What the ApeA N-terminal domain asks of a small helical binder

Our target was an ApeA N-terminal domain-containing protein from Actinomycetes; the stretch we used may be one domain of it. Every structure and every binding outcome in this talk was computed, and none was measured.

Target sequence: MDIDNDVAGLFRMNPEKSRVHVGPEFARLAASARSASGLSLNEYFDLAEALYTESRKRSAKRTPMVHPGVGLPPRVRDTIKREIPEKPGEDPIDIRWDTFADELLFRVDRDQRTLWLNKRYRKMLLGGKHGGLNDLPLLKSLLYLLVSNVFEGNHLGPKDKDNIALWQTILTAAARAERQ

The binder was a 69-residue minibinder built from four helices. We began with this one:

Starting design: SLRRLMVEIAAHRFGDEYPEERERLQRAADEGDREALLAAIEAGIEEADEDGDYQLRGILVLLRYVVTQ

Predicted structure:
């Protein structure tokens, strides 16, 4: 799997100010991705970073994670099981493709315990490779690592919603930019 | 590339809690120094392991895999 070099350019952060380094295409996407509160993409990134960091501080005390189920190759699942303690009492998170009405890259479905990926991006991301139940293991593993904590608990809180929105905005923009 | 995307994700995940690791990773990637990049990744893995930050550790392990392809 290879996500376009343009994606990397979209995400480069300014080291002195911890800001995303932006190109023209990213600037257009940022302008269109304003939240209902009127925040720009940069302001949204800063807000979500603060909320993400606060959430991470609470989990930094050796917190186990819900493990992945269907959607990743057995070798990847086994590696995760060895490296990451399993959260007891939680069913696994499946990773599957679905048809979406919108352009979002992924959707978190806590009821079905499934991370849904938007099928519209599948052919492009495969880059000519054959698809399958366990395709795109690097992308799926990355998404799992970024969002697995939002499947925990009884309901999705405001911080979890903001974290999902952050990664959704960045990664959807990256997937769209892949078209050049 | 996937390598560059993951470097930027890891740098963002380091955030303000791992400022030296963030700067080191970004510098190594910007300079194109593969040995420095791997050293920065390994240092980050050690810090995440000490803190029990399993998500950060996992992201860095994935980045190490991508860099060593």
């Amino acid at each position: 799997m290879d996500i376009d070099n343009d994606v990397a350019g979209l995400f480069r952060m300014n080291p002195e100010k911890s800001r995303v380094h932006v190109g023209p295409e990213f600037a257009r996407l940022a302008a269109s991705a304003r939240s209902a509160s009127g925040l720009s993409l940069n302001e949204y990134f800063d807000l979500a970073e603060a909320l993400y960091t606060e959430s991470r501080k609470r989990s930094a005390k050796r917190t186990p994670m819900v493990h992945p189920g269907v959607g990743l190759p057995p070798r990847v699942r086994d590696t995760i099981k060895r490296e990451i303690p399993e959260k007891p009492g939680e069913d696994p998170i499946d990773i599957r493709w679905d048809t979406f009405a919108d352009e979002l890259l992924f959707r978190v479905d806590r009821d079905q315990r499934t991370l849904w990926l938007n099928k519209r991006y599948r052919k492009m991301l495969l880059g000519g490779k054959h698809g399958g139940l366990n395709d795109l293991p690097l992308l799926k593993s990355l998404l799992y690592l970024l969002v697995s904590n939002v499947f925990e608990g009884n309901h999705l809180g405001p911080k979890d919603k903001d974290n999902i929105a952050l990664w959704q905005t960045i990664l959807t923009a990256a997937a769209r930019a892949e078209r050049q | 590339s996937l390598r560059r995307l993951m470097v930027e994700i890891a740098a963002h995940r380091f955030g303000d809690e791992y400022p030296e690791e963030r700067e080191r990773l970004q510098r190594a990637a910007d300079e194109g120094d593969r040995e420095a990049l791997l050293a920065a990744i390994e240092a980050g893995i050690e810090e995440a392991d000490e803190d029990g930050d399993y998500q950060l550790r996992g992201i860095l392990v994935l980045l190490r895999y991508v860099v060593t392809q």

The model could not place this starting design on the target with any confidence, so at the outset we had no trustworthy contacts to read. Each variant was made from the best design so far, which I'll call the template.

The first variant put alanine in place of Arg13, on helix 1, and serine in place of Arg22, on helix 2. With no reliable pose, we couldn't say what either arginine touched. In our computational screen, this pair was predicted to weaken binding, so the starting design remained the template. The variant had no dependable pose either, so the contacts offer no explanation.

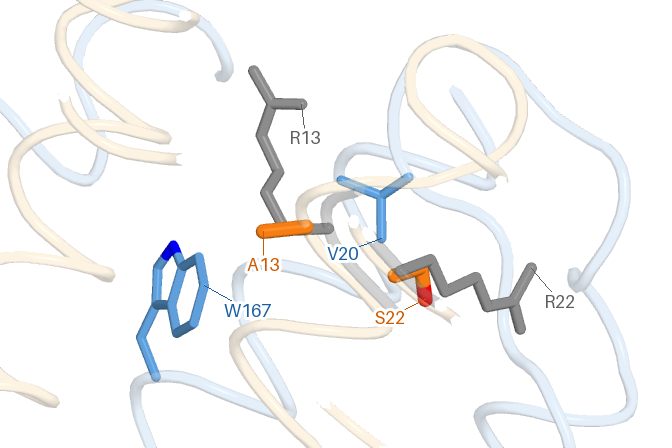
Alanine in place of Arg13 and serine in place of Arg22, with the old side chains gray, the new ones orange, and the target's Val20 and Trp167 blue. Throughout, dashed lines are the polar contacts of just the one model drawn; the text follows the consensus of the predictions, so the two can differ.

Next came phenylalanine in place of Glu8 and phenylalanine in place of His12, both on helix 1, again with no known contacts beforehand. With both changes, the complex was predicted to form far more readily, and this became the template. Phe8 now rested against the target's Ile170, and Phe12 against Leu166 and Trp167. Probably two greasy aromatic rings suited this nonpolar surface better than a charged and a polar side chain, though we can't divide the credit between them.

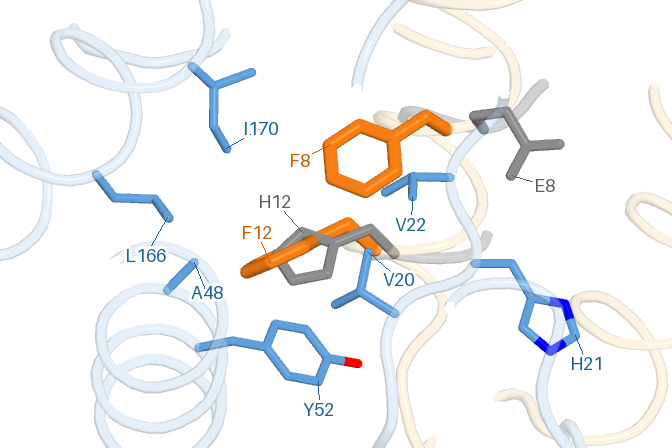
Phenylalanine in place of Glu8 and of His12, near the target's Ala48, Tyr52, Leu166 and Ile170.

The third variant put glutamate in place of Arg4 and valine in place of Ile9, both on helix 1. Arg4 had no lasting contact with the target, while Ile9 nestled against Leu142, Leu146 and Trp167. Upon these changes, the complex was predicted to form far less readily, and the template stood. The confident pose was gone. Valine is smaller than isoleucine and may have filled that spot poorly, but the charge reversal at position 4 came along with it.

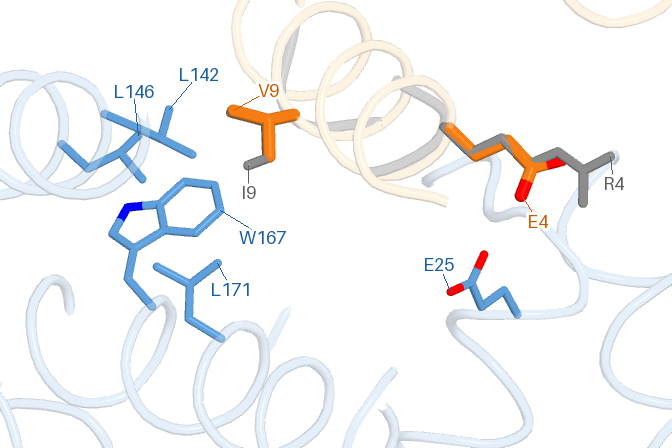
Valine in place of Ile9 and glutamate in place of Arg4, near the target's Leu142, Leu146 and Trp167.

Then we had asparagine in place of Phe12, aspartate in place of Gly58 and phenylalanine in place of Leu62. Phe12 lay on Leu166 and Trp167. On helix 4, Gly58 just grazed Leu145, and Leu62 sat among Leu138, Ser141, Leu142 and Leu145. In this binder, the three changes together were predicted to reduce binding greatly, so none was kept. No reliable contacts remained. Polar asparagine and charged aspartate, set against nonpolar neighbors, are plausible culprits.

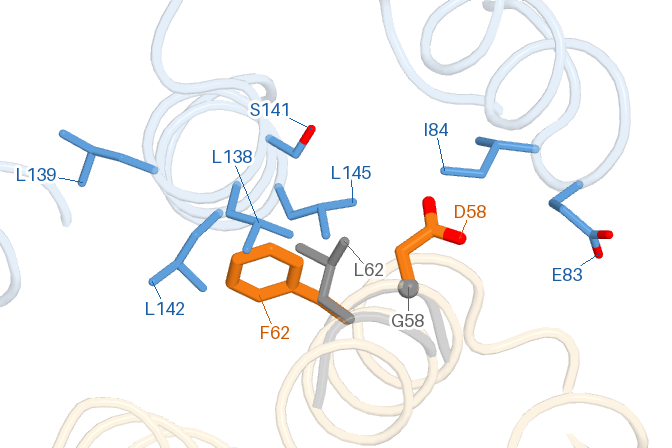
Phenylalanine in place of Leu62 and aspartate in place of Gly58, near the target's Leu138, Leu142 and Leu145.

The next variant carried lysine in place of Gln26, on helix 2, and, on helix 4, lysine in place of Arg57 and glutamate in place of Tyr65. Gln26 had no lasting partner, Arg57 formed a salt bridge with the target's Glu83, and Tyr65 only skimmed Leu138. Following these changes, the binder was predicted to bind more strongly, and all three went into the template. Lys26 now lay along Phe45, Lys57 kept the salt bridge, and Glu65 touched nothing lasting. The pose also shifted, bringing Leu5 and Phe8 onto Tyr44 and Val7 onto Leu41. That extra nonpolar contact may account for the gain, but no single change can claim it.

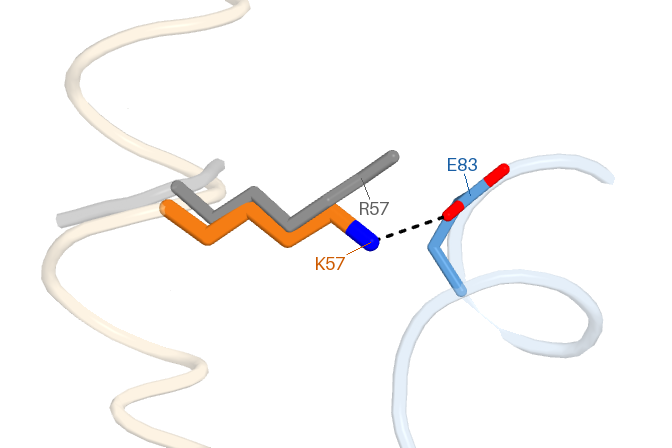
Lysine in place of Arg57, beside the target's Glu83.

After that came serine in place of Ile9 and valine in place of Ile59. Ile9 still filled the space by Leu142, Leu146 and Trp167; Ile59, on helix 4, leaned on Leu145. With these changes in place, predicted binding fell sharply, and the template was unchanged. Val59 kept its contact, but Ser9 made only faint ones, and the shifted pose lost what Leu5, Val7 and Phe8 had gained. New salt bridges from Arg22 and Lys26 to Glu49 evidently didn't compensate. Serine is small and polar, a likely poor filler for a greasy spot.

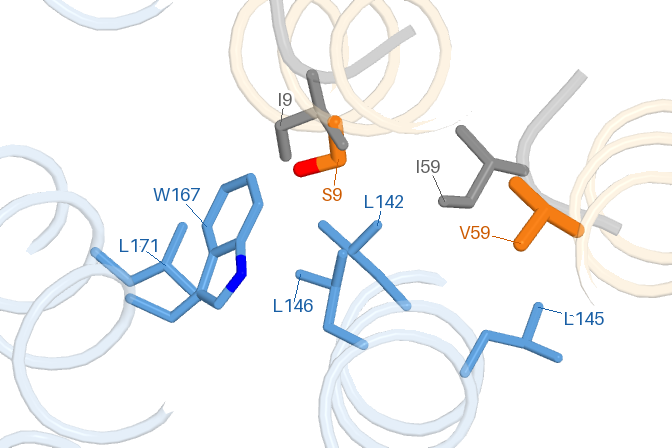
Serine in place of Ile9 and valine in place of Ile59, near the target's Leu142, Leu145, Leu146 and Trp167.

We then tried leucine in place of Phe12 and serine in place of Tyr54, at the start of helix 4. Phe12 was in contact with Ala48, Leu166 and Trp167, and Tyr54 with Arg62, Thr63, Ile84 and Pro85. In our computational screen, this pair was predicted to weaken binding severely, and the template held. The pose could no longer be trusted. Both positions lost an aromatic ring, which may be the common thread.

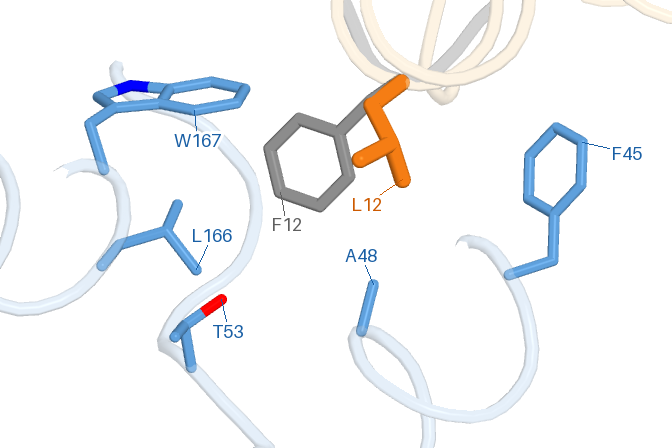
Leucine in place of Phe12, near the target's Ala48, Leu166 and Trp167.

Another variant put isoleucine in place of Phe8, tyrosine in place of Arg13 and glutamine in place of Lys26. Phe8 touched Leu41, Tyr44, Phe45, Ala48, Trp167 and Ile170; Arg13 sat near the target's Arg56, positive facing positive; Lys26 lay on Phe45. With the three changes, the complex was predicted to form less readily, so they were dropped. Tyr13 did well for itself, touching Arg58, Leu146 and Trp167 and hydrogen bonding to Trp167. But Ile8 merely grazed Phe45, and Gln26 held nothing. The smaller, ringless side chain at position 8 probably cost more than Tyr13 brought.

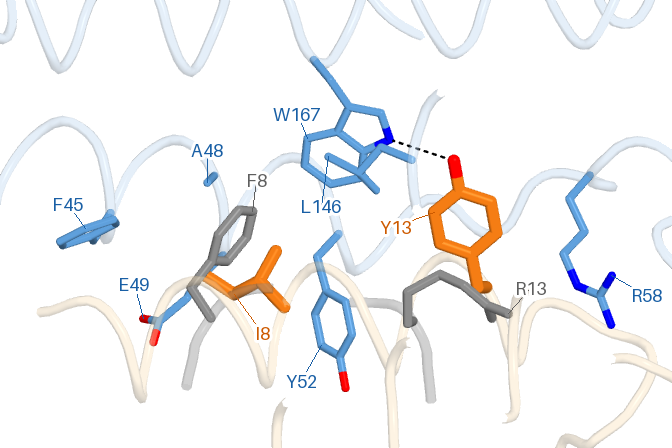
Isoleucine in place of Phe8 and tyrosine in place of Arg13, near the target's Phe45, Ala48, Arg58, Leu146 and Trp167.

Position 13 came up again, with glutamine in place of Arg13 and methionine in place of Val61, on helix 4. Arg13 was still close to Arg56, and Val61 had no lasting contact. Upon these changes, the complex was predicted to form more readily, and both joined the template. Gln13 touched Leu146, and its backbone hydrogen bonded to Arg58. Met61 reached Glu83, and the binder's Asp53 gained a salt bridge with Arg58. Removing a positive charge near Arg56 may have helped, but it can't be sufficient alone, since alanine and tyrosine removed it too, in weaker variants with other changes.

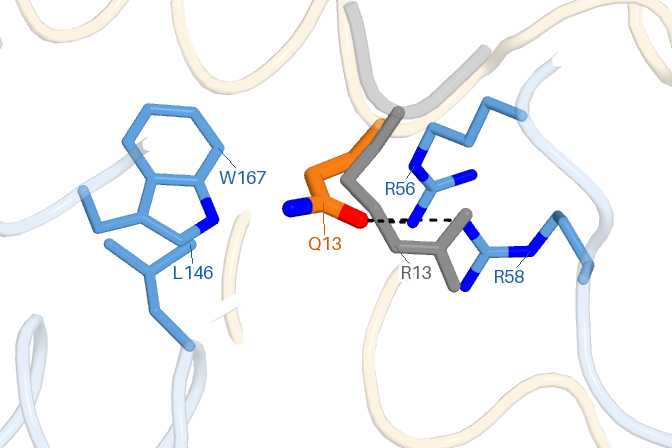
Glutamine in place of Arg13, near the target's Arg56, Arg58, Leu146 and Trp167.

The following variant put glutamate in place of Ile9 and glutamate in place of Leu62. Ile9 touched Leu142, Leu146 and Trp167, and Leu62 touched Leu138, Ser141, Leu142 and Leu145. In this binder, the double change was predicted to reduce binding drastically, and the template stayed put. No confident placement survived. Negative charges facing a largely nonpolar patch would be expected to do badly.

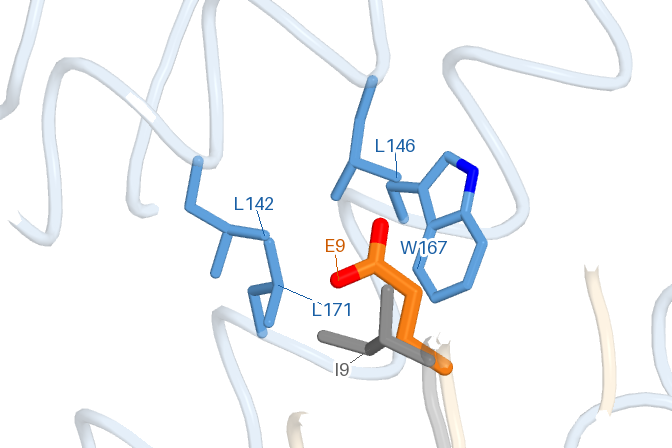
Glutamate in place of Ile9, near the target's Leu142, Leu146 and Trp167.

Next were threonine in place of Ser1 and tryptophan in place of Gly58. Ser1 lightly brushed Ser37 and Gly38, and Gly58 did the same to Leu145. Following these changes, the binder was predicted to bind far more weakly, and we kept the template. Yet there were new contacts: Thr1 hydrogen bonded to Glu178, and Trp58 covered Thr79, Ile80, Ile84 and Leu145. Meanwhile Leu5 and Phe8 lost Tyr44, and Val7 lost Leu41. Tryptophan's bulk may have been accommodated only at helix 1's expense.

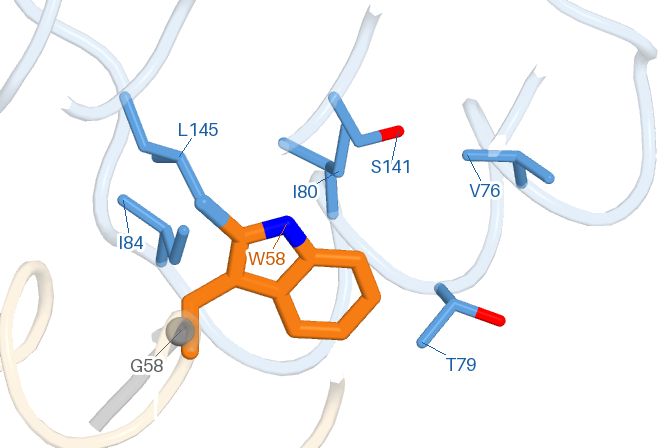
Tryptophan in place of Gly58, near the target's Thr79, Ile80, Ile84 and Leu145.

Glycine 58 changed once more, to serine, along with aspartate in place of Glu17, a loop residue resting on Arg58 of the target. Gly58 still only grazed Leu145. With both changes in place, predicted binding dropped steeply, so the template carried on. Asp17 formed a salt bridge with Lys61, and Ser58 settled on Leu145. Phe8 lost Trp167, however, and the side chains of Gln55 and Lys57 lost hydrogen bonds to the backbone of Leu146 and Glu83. Those losses only partly explain so large a drop.

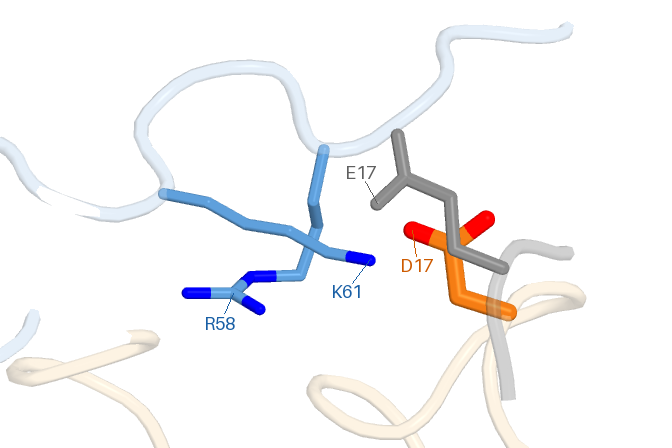
Aspartate in place of Glu17, near the target's Arg58 and Lys61.

Then came alanine in place of Leu5, isoleucine in place of Val7 and asparagine in place of Tyr54. Leu5 touched Tyr44 and Leu171, Val7 touched Leu41, and Tyr54 covered Arg62, Met65, Ile84 and Pro85. In our computational screen, this trio was predicted to weaken binding greatly, and none was adopted. Ile7 kept Leu41, but Ala5 made only glancing contacts. Asn54 held Ile84 and hydrogen bonded to the backbone of Thr63. The likely cost was nonpolar surface, lost at positions 5 and 54.

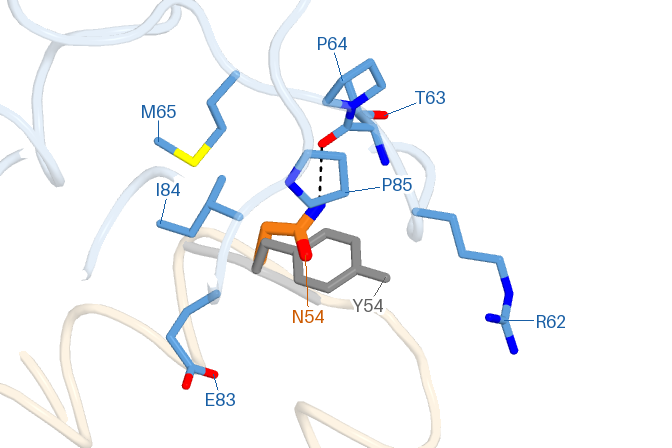
Asparagine in place of Tyr54, near the target's Arg62, Thr63, Met65, Ile84 and Pro85.

The next variant had arginine in place of Gly52, methionine in place of Asp53 and tyrosine in place of Leu62. Gly52 shared a backbone-to-backbone hydrogen bond with Arg62, Asp53 formed a salt bridge with Arg58, and Leu62 sat in its leucine-rich patch. With these changes, the complex was predicted to form far less readily, and the template was retained. The pose was lost. Swapping Asp53 for an uncharged residue gave up an attraction to Arg58, one plausible factor among three changes.

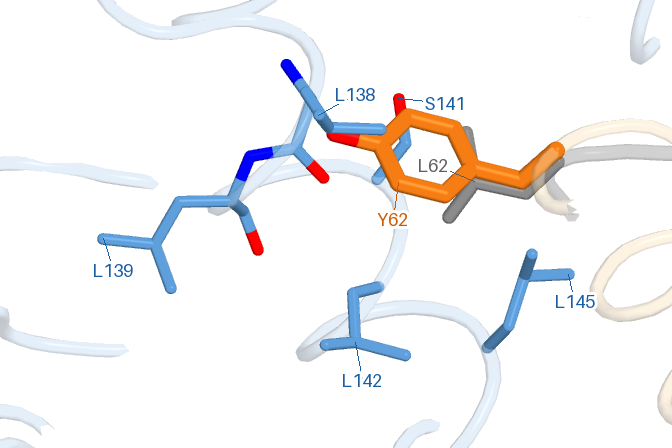
Tyrosine in place of Leu62, near the target's Leu138, Ser141, Leu142 and Leu145.

The last variant put arginine in place of Lys26, glutamine in place of Glu50 and aspartate in place of Leu62. Lys26 lay on Leu41 and Phe45, Glu50, on helix 3, scarcely met Arg62, and Leu62 was still against Leu138, Ser141, Leu142 and Leu145. Upon these changes, binding was predicted to be far weaker, and the template stood. No reliable pose remained. A charged aspartate among those leucines is the likeliest problem, though it wasn't tested alone.

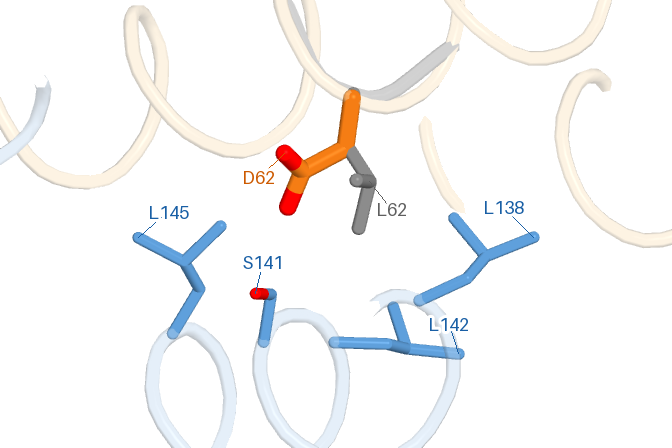
Aspartate in place of Leu62, near the target's Leu138, Ser141, Leu142 and Leu145.

So the best design overall was the one carrying glutamine at 13 and methionine at 61, on top of the earlier gains. It was predicted to bind far better than the starting design, with a confident interface.

Final design: SLRRLMVFIAAFQFGDEYPEERERLKRAADEGDREALLAAIEAGIEEADEDGDYQLKGILMLLREVVTQ

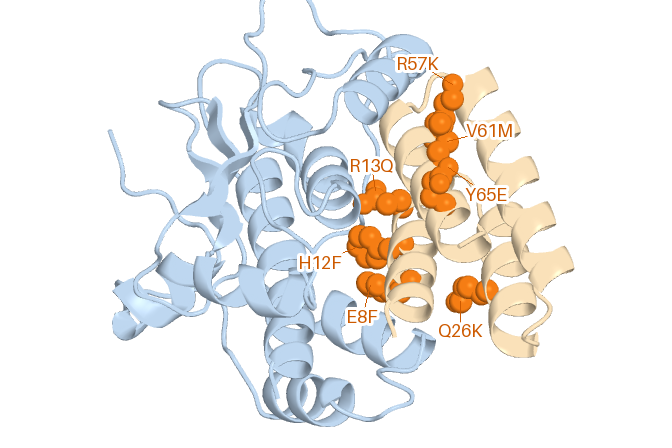
The whole final complex, with the target pale blue, the binder pale orange, and the side chains that differ from the start shown as orange spheres.

What does this target want, then? The predictions favor a nonpolar face on helix 1: leucine at 5, phenylalanine at 8 and 12, and isoleucine at 9, set against Tyr44, Leu142, Leu146, Trp167 and their neighbors. At 9, valine, serine and glutamate all came in much weaker variants. On helix 4, they favor leucine at 62, where phenylalanine, tyrosine, glutamate and aspartate all fared badly, and tyrosine at 54, over Ile84 and Pro85. Glycine at 58 is the safer choice, since aspartate, tryptophan and serine all appeared in far weaker variants. Around the rim, charge should complement the target: aspartate at 53 for Arg58, and a basic residue at 57 for Glu83. Lysine at 26 and glutamine at 13 look favorable too. What to avoid is charge or small polar side chains in the nonpolar center, and bulk at 58. Nearly all of this rests on changes made together, so treat each position as a strong hint, not a proven rule.